# Mutating an antibody against a bacterial histidine triad nucleotide-binding protein

The target is a bacterial histidine triad nucleotide-binding protein.

Target sequence: MSEITVFHKILAGEIPADKVYEDERCIVIRDIQPQAPVHLLCIPKEFIRDVSSISQETDPALLGHLLFVASQVARNEGIESSGYRLIFNCGEDSGQEVPYLHLHIIGGKKLPSLG

Starting antibody Fv, with VH and VL each numbered sequentially: VH: QVQLVQSGAEVKKPGSSVKVSCKASGYTFSISSISWVRQAPGQGLEYLGYILIRFDLTNYNDKFKGRVTITADKSTSTAYMELSSLRSEDTAVYYCARGVPDKPGTAMAVWGQGTMVTVSS VL: DVVMTQSPLSLPVTLGQPASISCRSSQSVDPNDPSNLLYWFQQRPGQSPRRLIYKISNRASGVPDRFSGSGSGTDFTLKISRVEAEDVGVYYCMQATLYGYTFGQGTKLEIK

Backbone model:
Amino acid sequence: MSEITVFHKILAGEIPADKVYEDERCIVIRDIQPQAPVHLLCIPKEFIRDVSSISQETDPALLGHLLFVASQVARNEGIESSGYRLIFNCGEDSGQEVPYLHLHIIGGKKLPSLG
Amino acid sequence: QVQLVQSGAEVKKPGSSVKVSCKASGYTFSISSISWVRQAPGQGLEYLGYILIRFDLTNYNDKFKGRVTITADKSTSTAYMELSSLRSEDTAVYYCARGVPDKPGTAMAVWGQGTMVTVSS
Amino acid sequence: DVVMTQSPLSLPVTLGQPASISCRSSQSVDPNDPSNLLYWFQQRPGQSPRRLIYKISNRASGVPDRFSGSGSGTDFTLKISRVEAEDVGVYYCMQATLYGYTFGQGTKLEIK
Repeated sequence: MSEITVFHKILAGEIPADKVYEDERCIVIRDIQPQAPVHLLCIPKEFIRDVSSISQETDPALLGHLLFVASQVARNEGIESSGYRLIFNCGEDSGQEVPYLHLHIIGGKKLPSLG
Repeated sequence: QVQLVQSGAEVKKPGSSVKVSCKASGYTFSISSISWVRQAPGQGLEYLGYILIRFDLTNYNDKFKGRVTITADKSTSTAYMELSSLRSEDTAVYYCARGVPDKPGTAMAVWGQGTMVTVSS
Repeated sequence: DVVMTQSPLSLPVTLGQPASISCRSSQSVDPNDPSNLLYWFQQRPGQSPRRLIYKISNRASGVPDRFSGSGSGTDFTLKISRVEAEDVGVYYCMQATLYGYTFGQGTKLEIK
């Protein structure tokens, strides 16, 4: 269990997902338990466990690309002007359940306060 | 069109090993998975293990994880399953099958033709 | 360990009549867990298995609409509304989890 995650299997074609975007470096899928009217996950095709595992070996262009893609899909989902939140959860206190880096894109309603 | 072509039939003695190949064509091999399933004569399907090729991550059925090794060679688009310490009970047709990374993705969407492995003294 | 139990194991059916195959799992299929999936496969005589149904009720490409899947929790059903001669073979349910795959024993469908 500790090595293979649901995102590994989605990327390998073993688990169906609602993909709204795909390029050579990432996919964006809809969360099956959305916390807002728009709740997407941007997932790199290269494995990164979490933000804490980012190092000098990590390609910063990939991380910048995830943010760029997130902004474009937020526009396509119609939440650009109303606003949205981008979240990387890291560690137990954040509620991270899947040890594969994924960027939440959440909007379409007034979001609760930080913290 | 996606195809999985497996190596030919094998006859083996107890205690030896067999390595079955599964060559993929018609899709990008590195972004998919290959699962291995066997079927003894007159019996049902039994899962052996899989490999997620992009990540080089494997999963094995606990019944076989001491004897089964699954690998992939991206340069030849070929997956392999090696079963060691063969017994007569391992006589079966061995299948490879792949997931489909398109929308929606599913496990074991395409199957190879099968490889008969006979273990006899 | 997941255990999949199919019923019946042998199913003789008159051509043109409906058929129903049951599958029970020892581990519930949670609709909120995307890694926990229920499949059906068909194996015609002398052929490799082929995917029929994925995610409980979705027909794979090329599968006739006379095949349908249903169920929830631990109990699942494959139905064929009107059996045709080409439907002869063995049908398997399978549960997928992050820990691997488990097949049922198979149900052999025959024309009587």

Every structure and outcome here is a model's prediction, and none comes from an experiment.

1. The variant combining VH Y50N, VL L37M and VL T97Y should bind the target far less tightly than the starting design. Originally, VH Y50 rests against target I4, VL L37 against target I15, and the VL T97 backbone hydrogen-bonds to target K9. The variant cannot be placed reliably on the target, so its contacts are unknown, and no single mutation can take the blame.

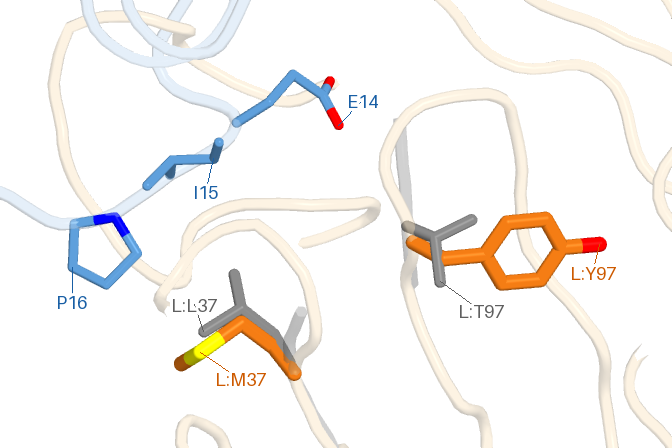
VL L37M and T97Y overlaid on the earlier pose near target E14, I15 and P16, with old side chains gray, new ones orange and target residues blue. The close-ups each come from a single predicted structure, whose polar contacts are dashed; the text goes by what most predictions agree on, which may be fewer bonds.

2. The thing to know about VH S35V, VH G105A and VL L37V is that together they greatly weaken the predicted interaction. In the starting design, VH S35 grazes target E14, VH G105 skims target G13 through P16, and VL L37 meets target I15. Again no trustworthy binding arrangement emerges, and the three effects cannot be separated.

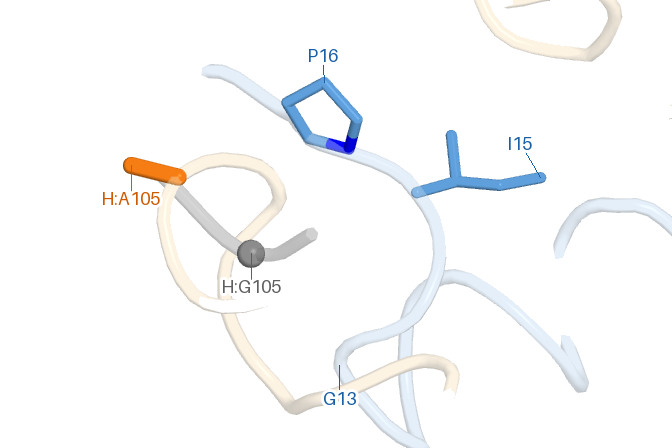
VH G105A overlaid on the earlier pose, beside target G13, I15 and P16.

3. Benchmarked against the starting design, the VH A107E variant ranks far lower for predicted binding. The alanine shares a backbone hydrogen bond with target E14. The variant's placement is uncertain, but a longer, negatively charged side chain may be hard to accommodate beside that target glutamate.

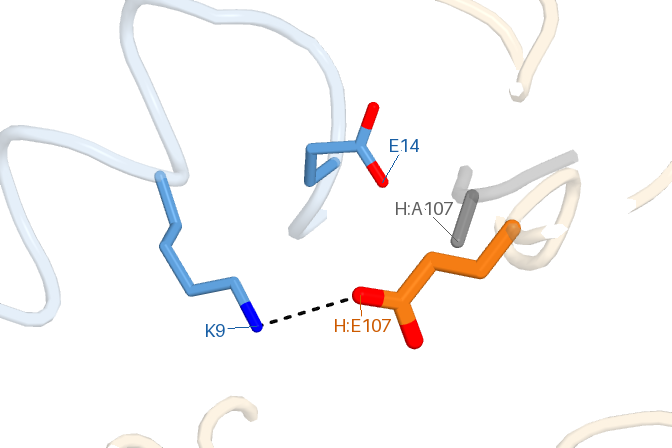
VH A107E with target K9 and E14.

4. With VL N32W, the binder's modelled hold on the target loosens sharply. The asparagine in CDR-L1 sits against target Q33, whereas tryptophan only brushes target I32. The big ring probably fits this spot poorly, and a new contact between VH A107 and target E14 does not compensate.

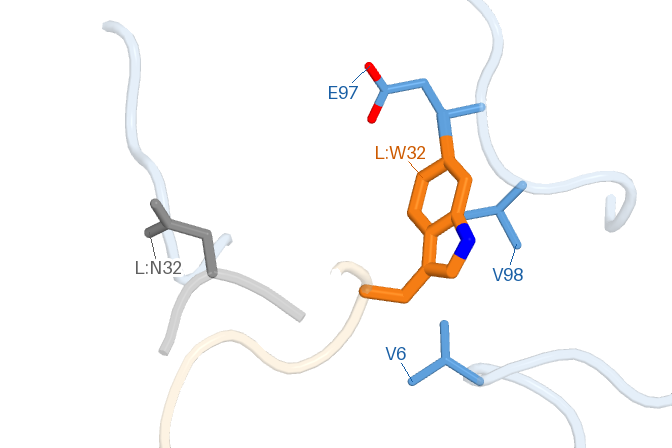
VL N32W near target V6, E97 and V98, with the old binder overlaid on the new pose.

5. The VH G105N variant is predicted to be a better binder than the starting design. Where glycine hardly reaches the target, asparagine lies against target G13 and I15 and hydrogen-bonds to the backbone of target I10 and I15. Its amide seems a good partner for this exposed main chain. The mutation is carried forward in the best design so far.

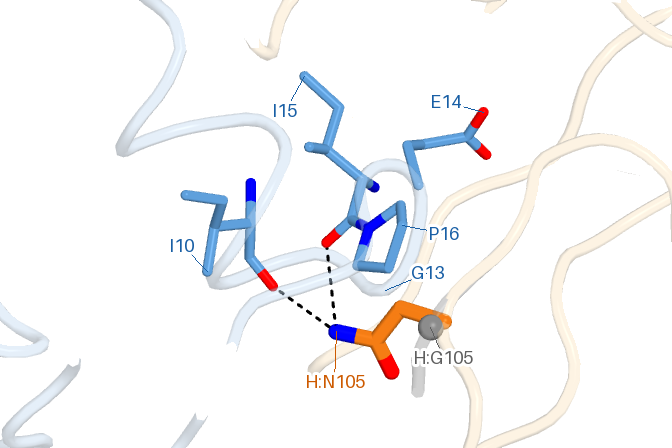
VH G105N with target I10 and G13 through P16.

6. The VH F55Y variant loses predicted affinity relative to the best design so far. Phenylalanine nestles among target H8, L11, F47 and Y100. Tyrosine keeps the H8 and F47 contacts and hydrogen-bonds to target Y100 and the target K45 backbone, but no longer packs against L11 or Y100. A contact between VL S35 and target V6 also disappears. This largely nonpolar patch apparently prefers a plain ring.

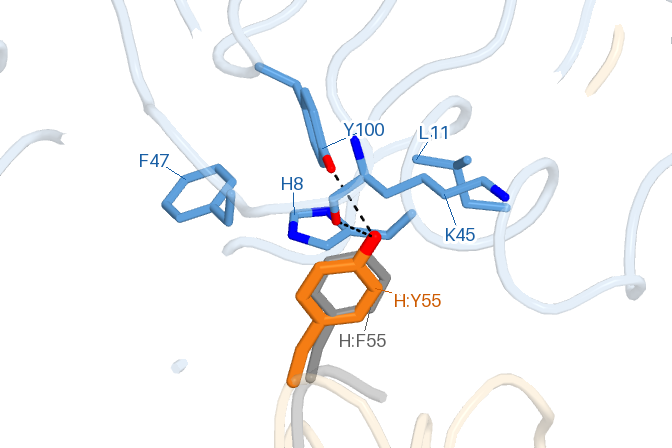
VH F55Y among target H8, L11, K45, F47 and Y100.

7. The VH A107P variant should bind less tightly than the best design so far. Proline presses against target E14 but loses alanine's backbone hydrogen bond to it, and VL S35 again leaves target V6. Proline has no amide hydrogen to donate and restricts the loop's shape, either of which could explain the loss.

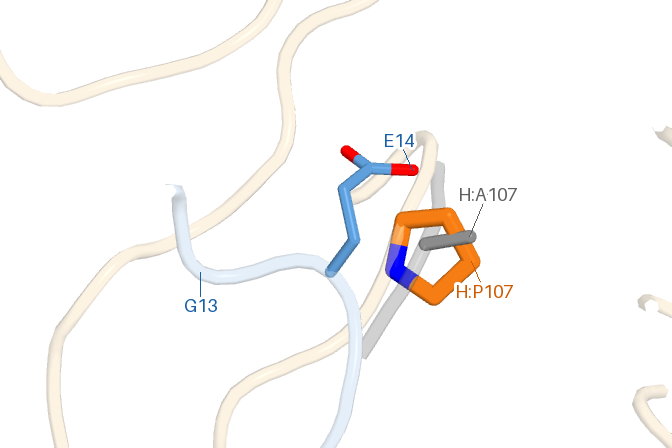
VH A107P with target G13 and E14.

8. The thing to know about VL P34Y is that it weakens the computed interaction. Proline contacts target V6 and I32. Tyrosine keeps both, reaches target I10 and I15, and hydrogen-bonds to the backbone of target R30 and I32. These added contacts do not explain the decline, and proline stays.

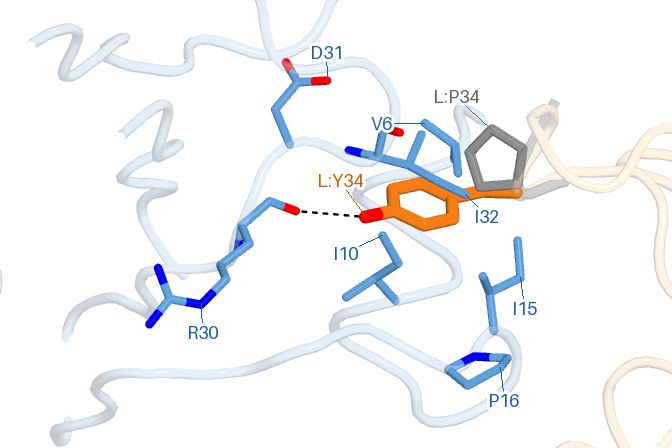
VL P34Y with target V6, I10, I15, R30 and I32.

9. Set against the best design so far, the VH S32M variant ranks about equally for predicted binding. Both side chains only graze target A12, so the extra length seems to find little to grip. VH N105 and VL L37 lose their packing against target I15 at no evident net cost. Serine is kept.

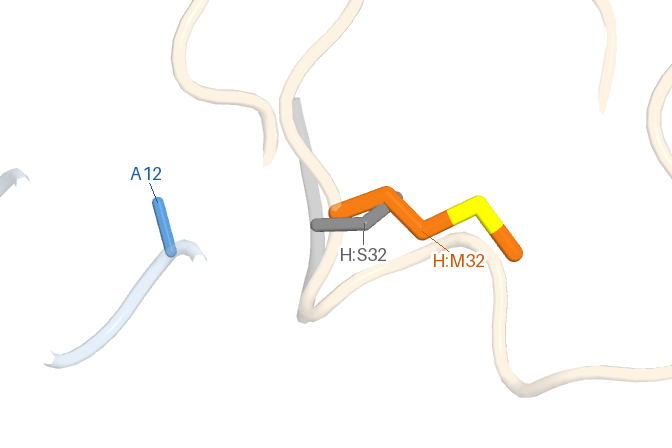
VH S32M beside target A12.

10. With VL S35D, the binder's hold is expected to loosen. Serine rests on target V6, while aspartate instead contacts target I15 and K9, forming a salt bridge with the lysine. VL L98 also loses touch with target T5. The new charge pair may not repay those losses and the cost of stripping water from a carboxylate.

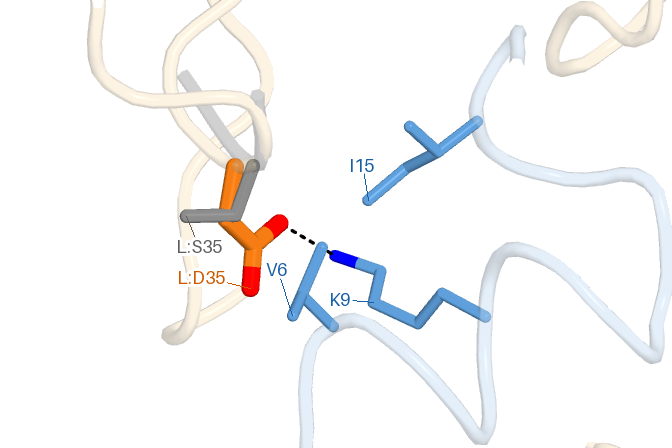
VL S35D with target V6, K9 and I15.

11. The VH T106G variant is modelled as a better binder than the best design so far, and takes its place. The backbone hydrogen bond to target G13 survives, and the changes come elsewhere. VH Y50 now meets target K9, VH P101 meets target A12, and the VH G99 backbone hydrogen-bonds to target E14. Meanwhile, VH L52 leaves target A12, and VH N105 gives up its bond to target I10 and its packing against G13. Glycine plausibly lets CDR-H3 settle into a better fit.

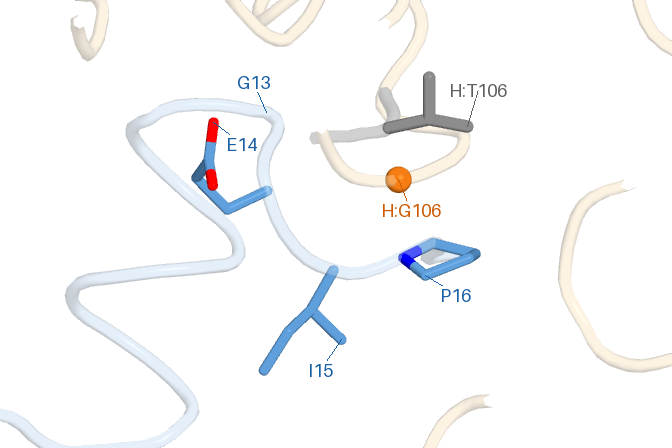
VH T106G alongside target G13 through P16.

12. The VH I31T variant roughly keeps its predicted affinity. Isoleucine and threonine both make only glancing contact with target L11 and A12, which suggests that polarity matters little at this peripheral position. The mutation is not carried forward.

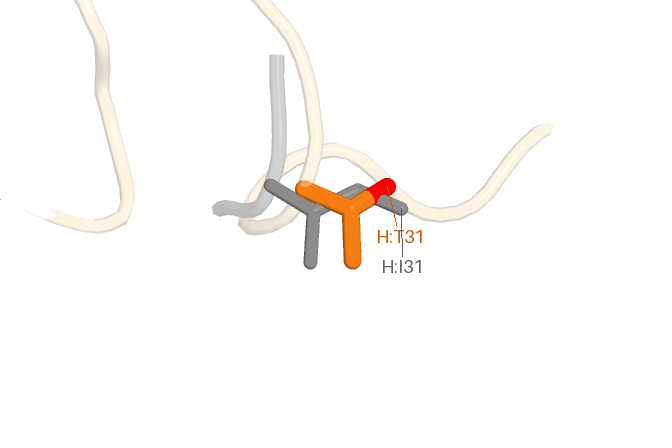
VH I31T, with no target residue close enough to draw.

13. The VH R98D variant should bind less tightly than the best design so far. Arginine just reaches target E14, and aspartate makes no lasting target contact. The contacts that VH Y50, G99 and P101 gain in variant 11 all vanish. Reversing the charge at the base of CDR-H3 may unsettle the loop or disfavor the nearby target glutamate.

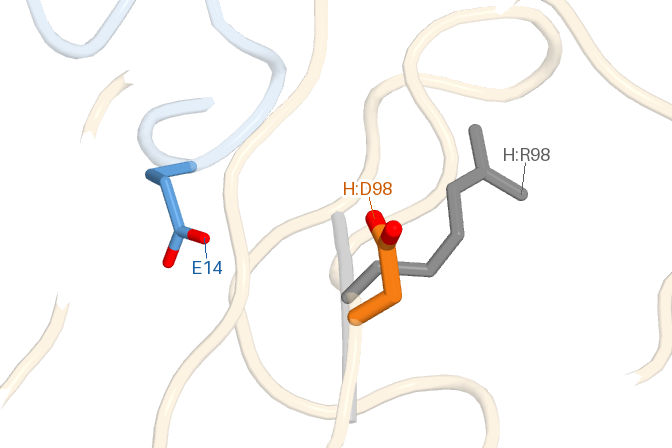
VH R98D with target E14.

14. The thing to know about VH L52M is that it greatly weakens the predicted interaction. Methionine retains leucine's contacts with target I4 and H8 and adds K9 and A12. However, VH L57 comes away from target I4, and backbone hydrogen bonds break between VH G99 and target E14 and between VH P104 and target A17. The longer side chain may disturb the surrounding fit.

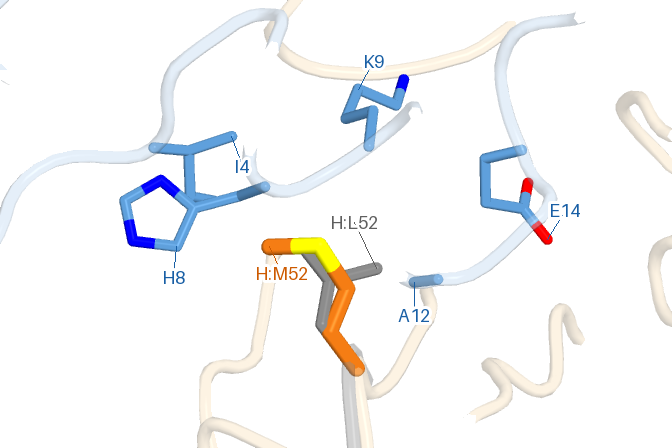
VH L52M with target I4, H8, K9, A12 and E14.

15. Benchmarked against the best design so far, the variant with VH P104E, VH N105G and VL Y99D ranks higher for predicted binding, and all three are kept. VH P104 contacts target G13 and K19 and shares a backbone hydrogen bond with target A17, while the glutamate has no stable target partner. VH position 105, by now only lightly engaged, returns to glycine, and VL position 99 makes no persistent target contact in either form.

Elsewhere, VH S33 gains packing and hydrogen bonds with target A12, as contacts are lost between VH P101 and target A12, VH D102 and target K19, and VL L37 and target P16. A more flexible CDR-H3 may let CDR-H1 approach more closely, but no one mutation can be credited.

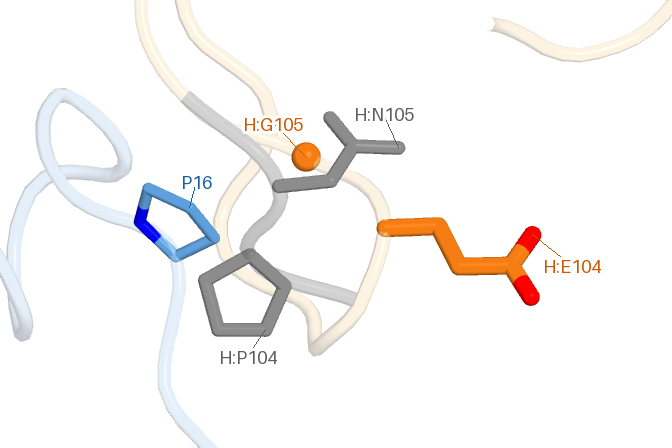
VH P104E and N105G near target P16, with the old binder overlaid on the new pose.

16. With VH K103R, the binder's predicted hold is essentially unchanged. Both positively charged side chains lie against target D18. Arginine adds a backbone hydrogen bond with target A17 without apparent benefit, so lysine stays.

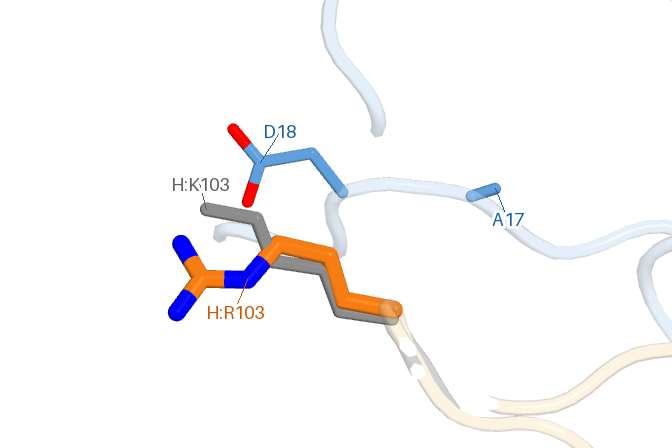
VH K103R with target A17 and D18.

The best design overall is variant 15, which ranks far above the start for predicted binding and has a confidently modelled interface. It differs from the start by VH P104E, VH T106G and VL Y99D.

Final sequence: VH: QVQLVQSGAEVKKPGSSVKVSCKASGYTFSISSISWVRQAPGQGLEYLGYILIRFDLTNYNDKFKGRVTITADKSTSTAYMELSSLRSEDTAVYYCARGVPDKEGGAMAVWGQGTMVTVSS VL: DVVMTQSPLSLPVTLGQPASISCRSSQSVDPNDPSNLLYWFQQRPGQSPRRLIYKISNRASGVPDRFSGSGSGTDFTLKISRVEAEDVGVYYCMQATLDGYTFGQGTKLEIK

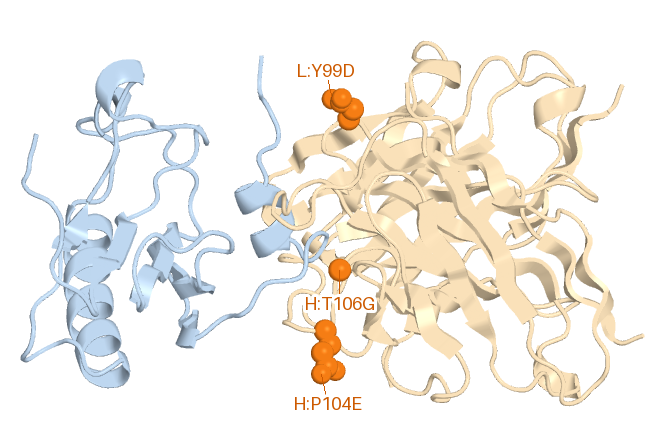
The final complex, with the target pale blue, the binder pale orange and side chains that differ from the start as orange spheres.

The predictions favor a binder that grips the target backbone from A12 to E14, through main-chain hydrogen bonds from VH S33, V100, G106 and A107. They prefer small residues in this part of CDR-H3, with glycine at VH 106 and alanine at VH 107. Asparagine at VH 105 helps alongside T106, but the best design does without it. Hydroxyl side chains supply further bonds, from VH S33 to target E14 and from VL Y101 to target K9 and E14.

Around this polar center, the models favor well-fitted nonpolar side chains: phenylalanine at VH 55 against target H8, L11, F47 and Y100, leucine at VH 52 against target I4 and H8, and proline at VL 34 against target V6 and I32. VH Y50, VH L57 and VL L37 add packing, though none is tested alone.

The predictions argue against negative charge at VH 98, VH 107 or VL 35, large rings at VL 32 or 34, proline at VH 107, and even the mild-looking VH L52M and F55Y. Several of these make new contacts yet lower predicted binding, so judge each mutation by the fit of the whole interface.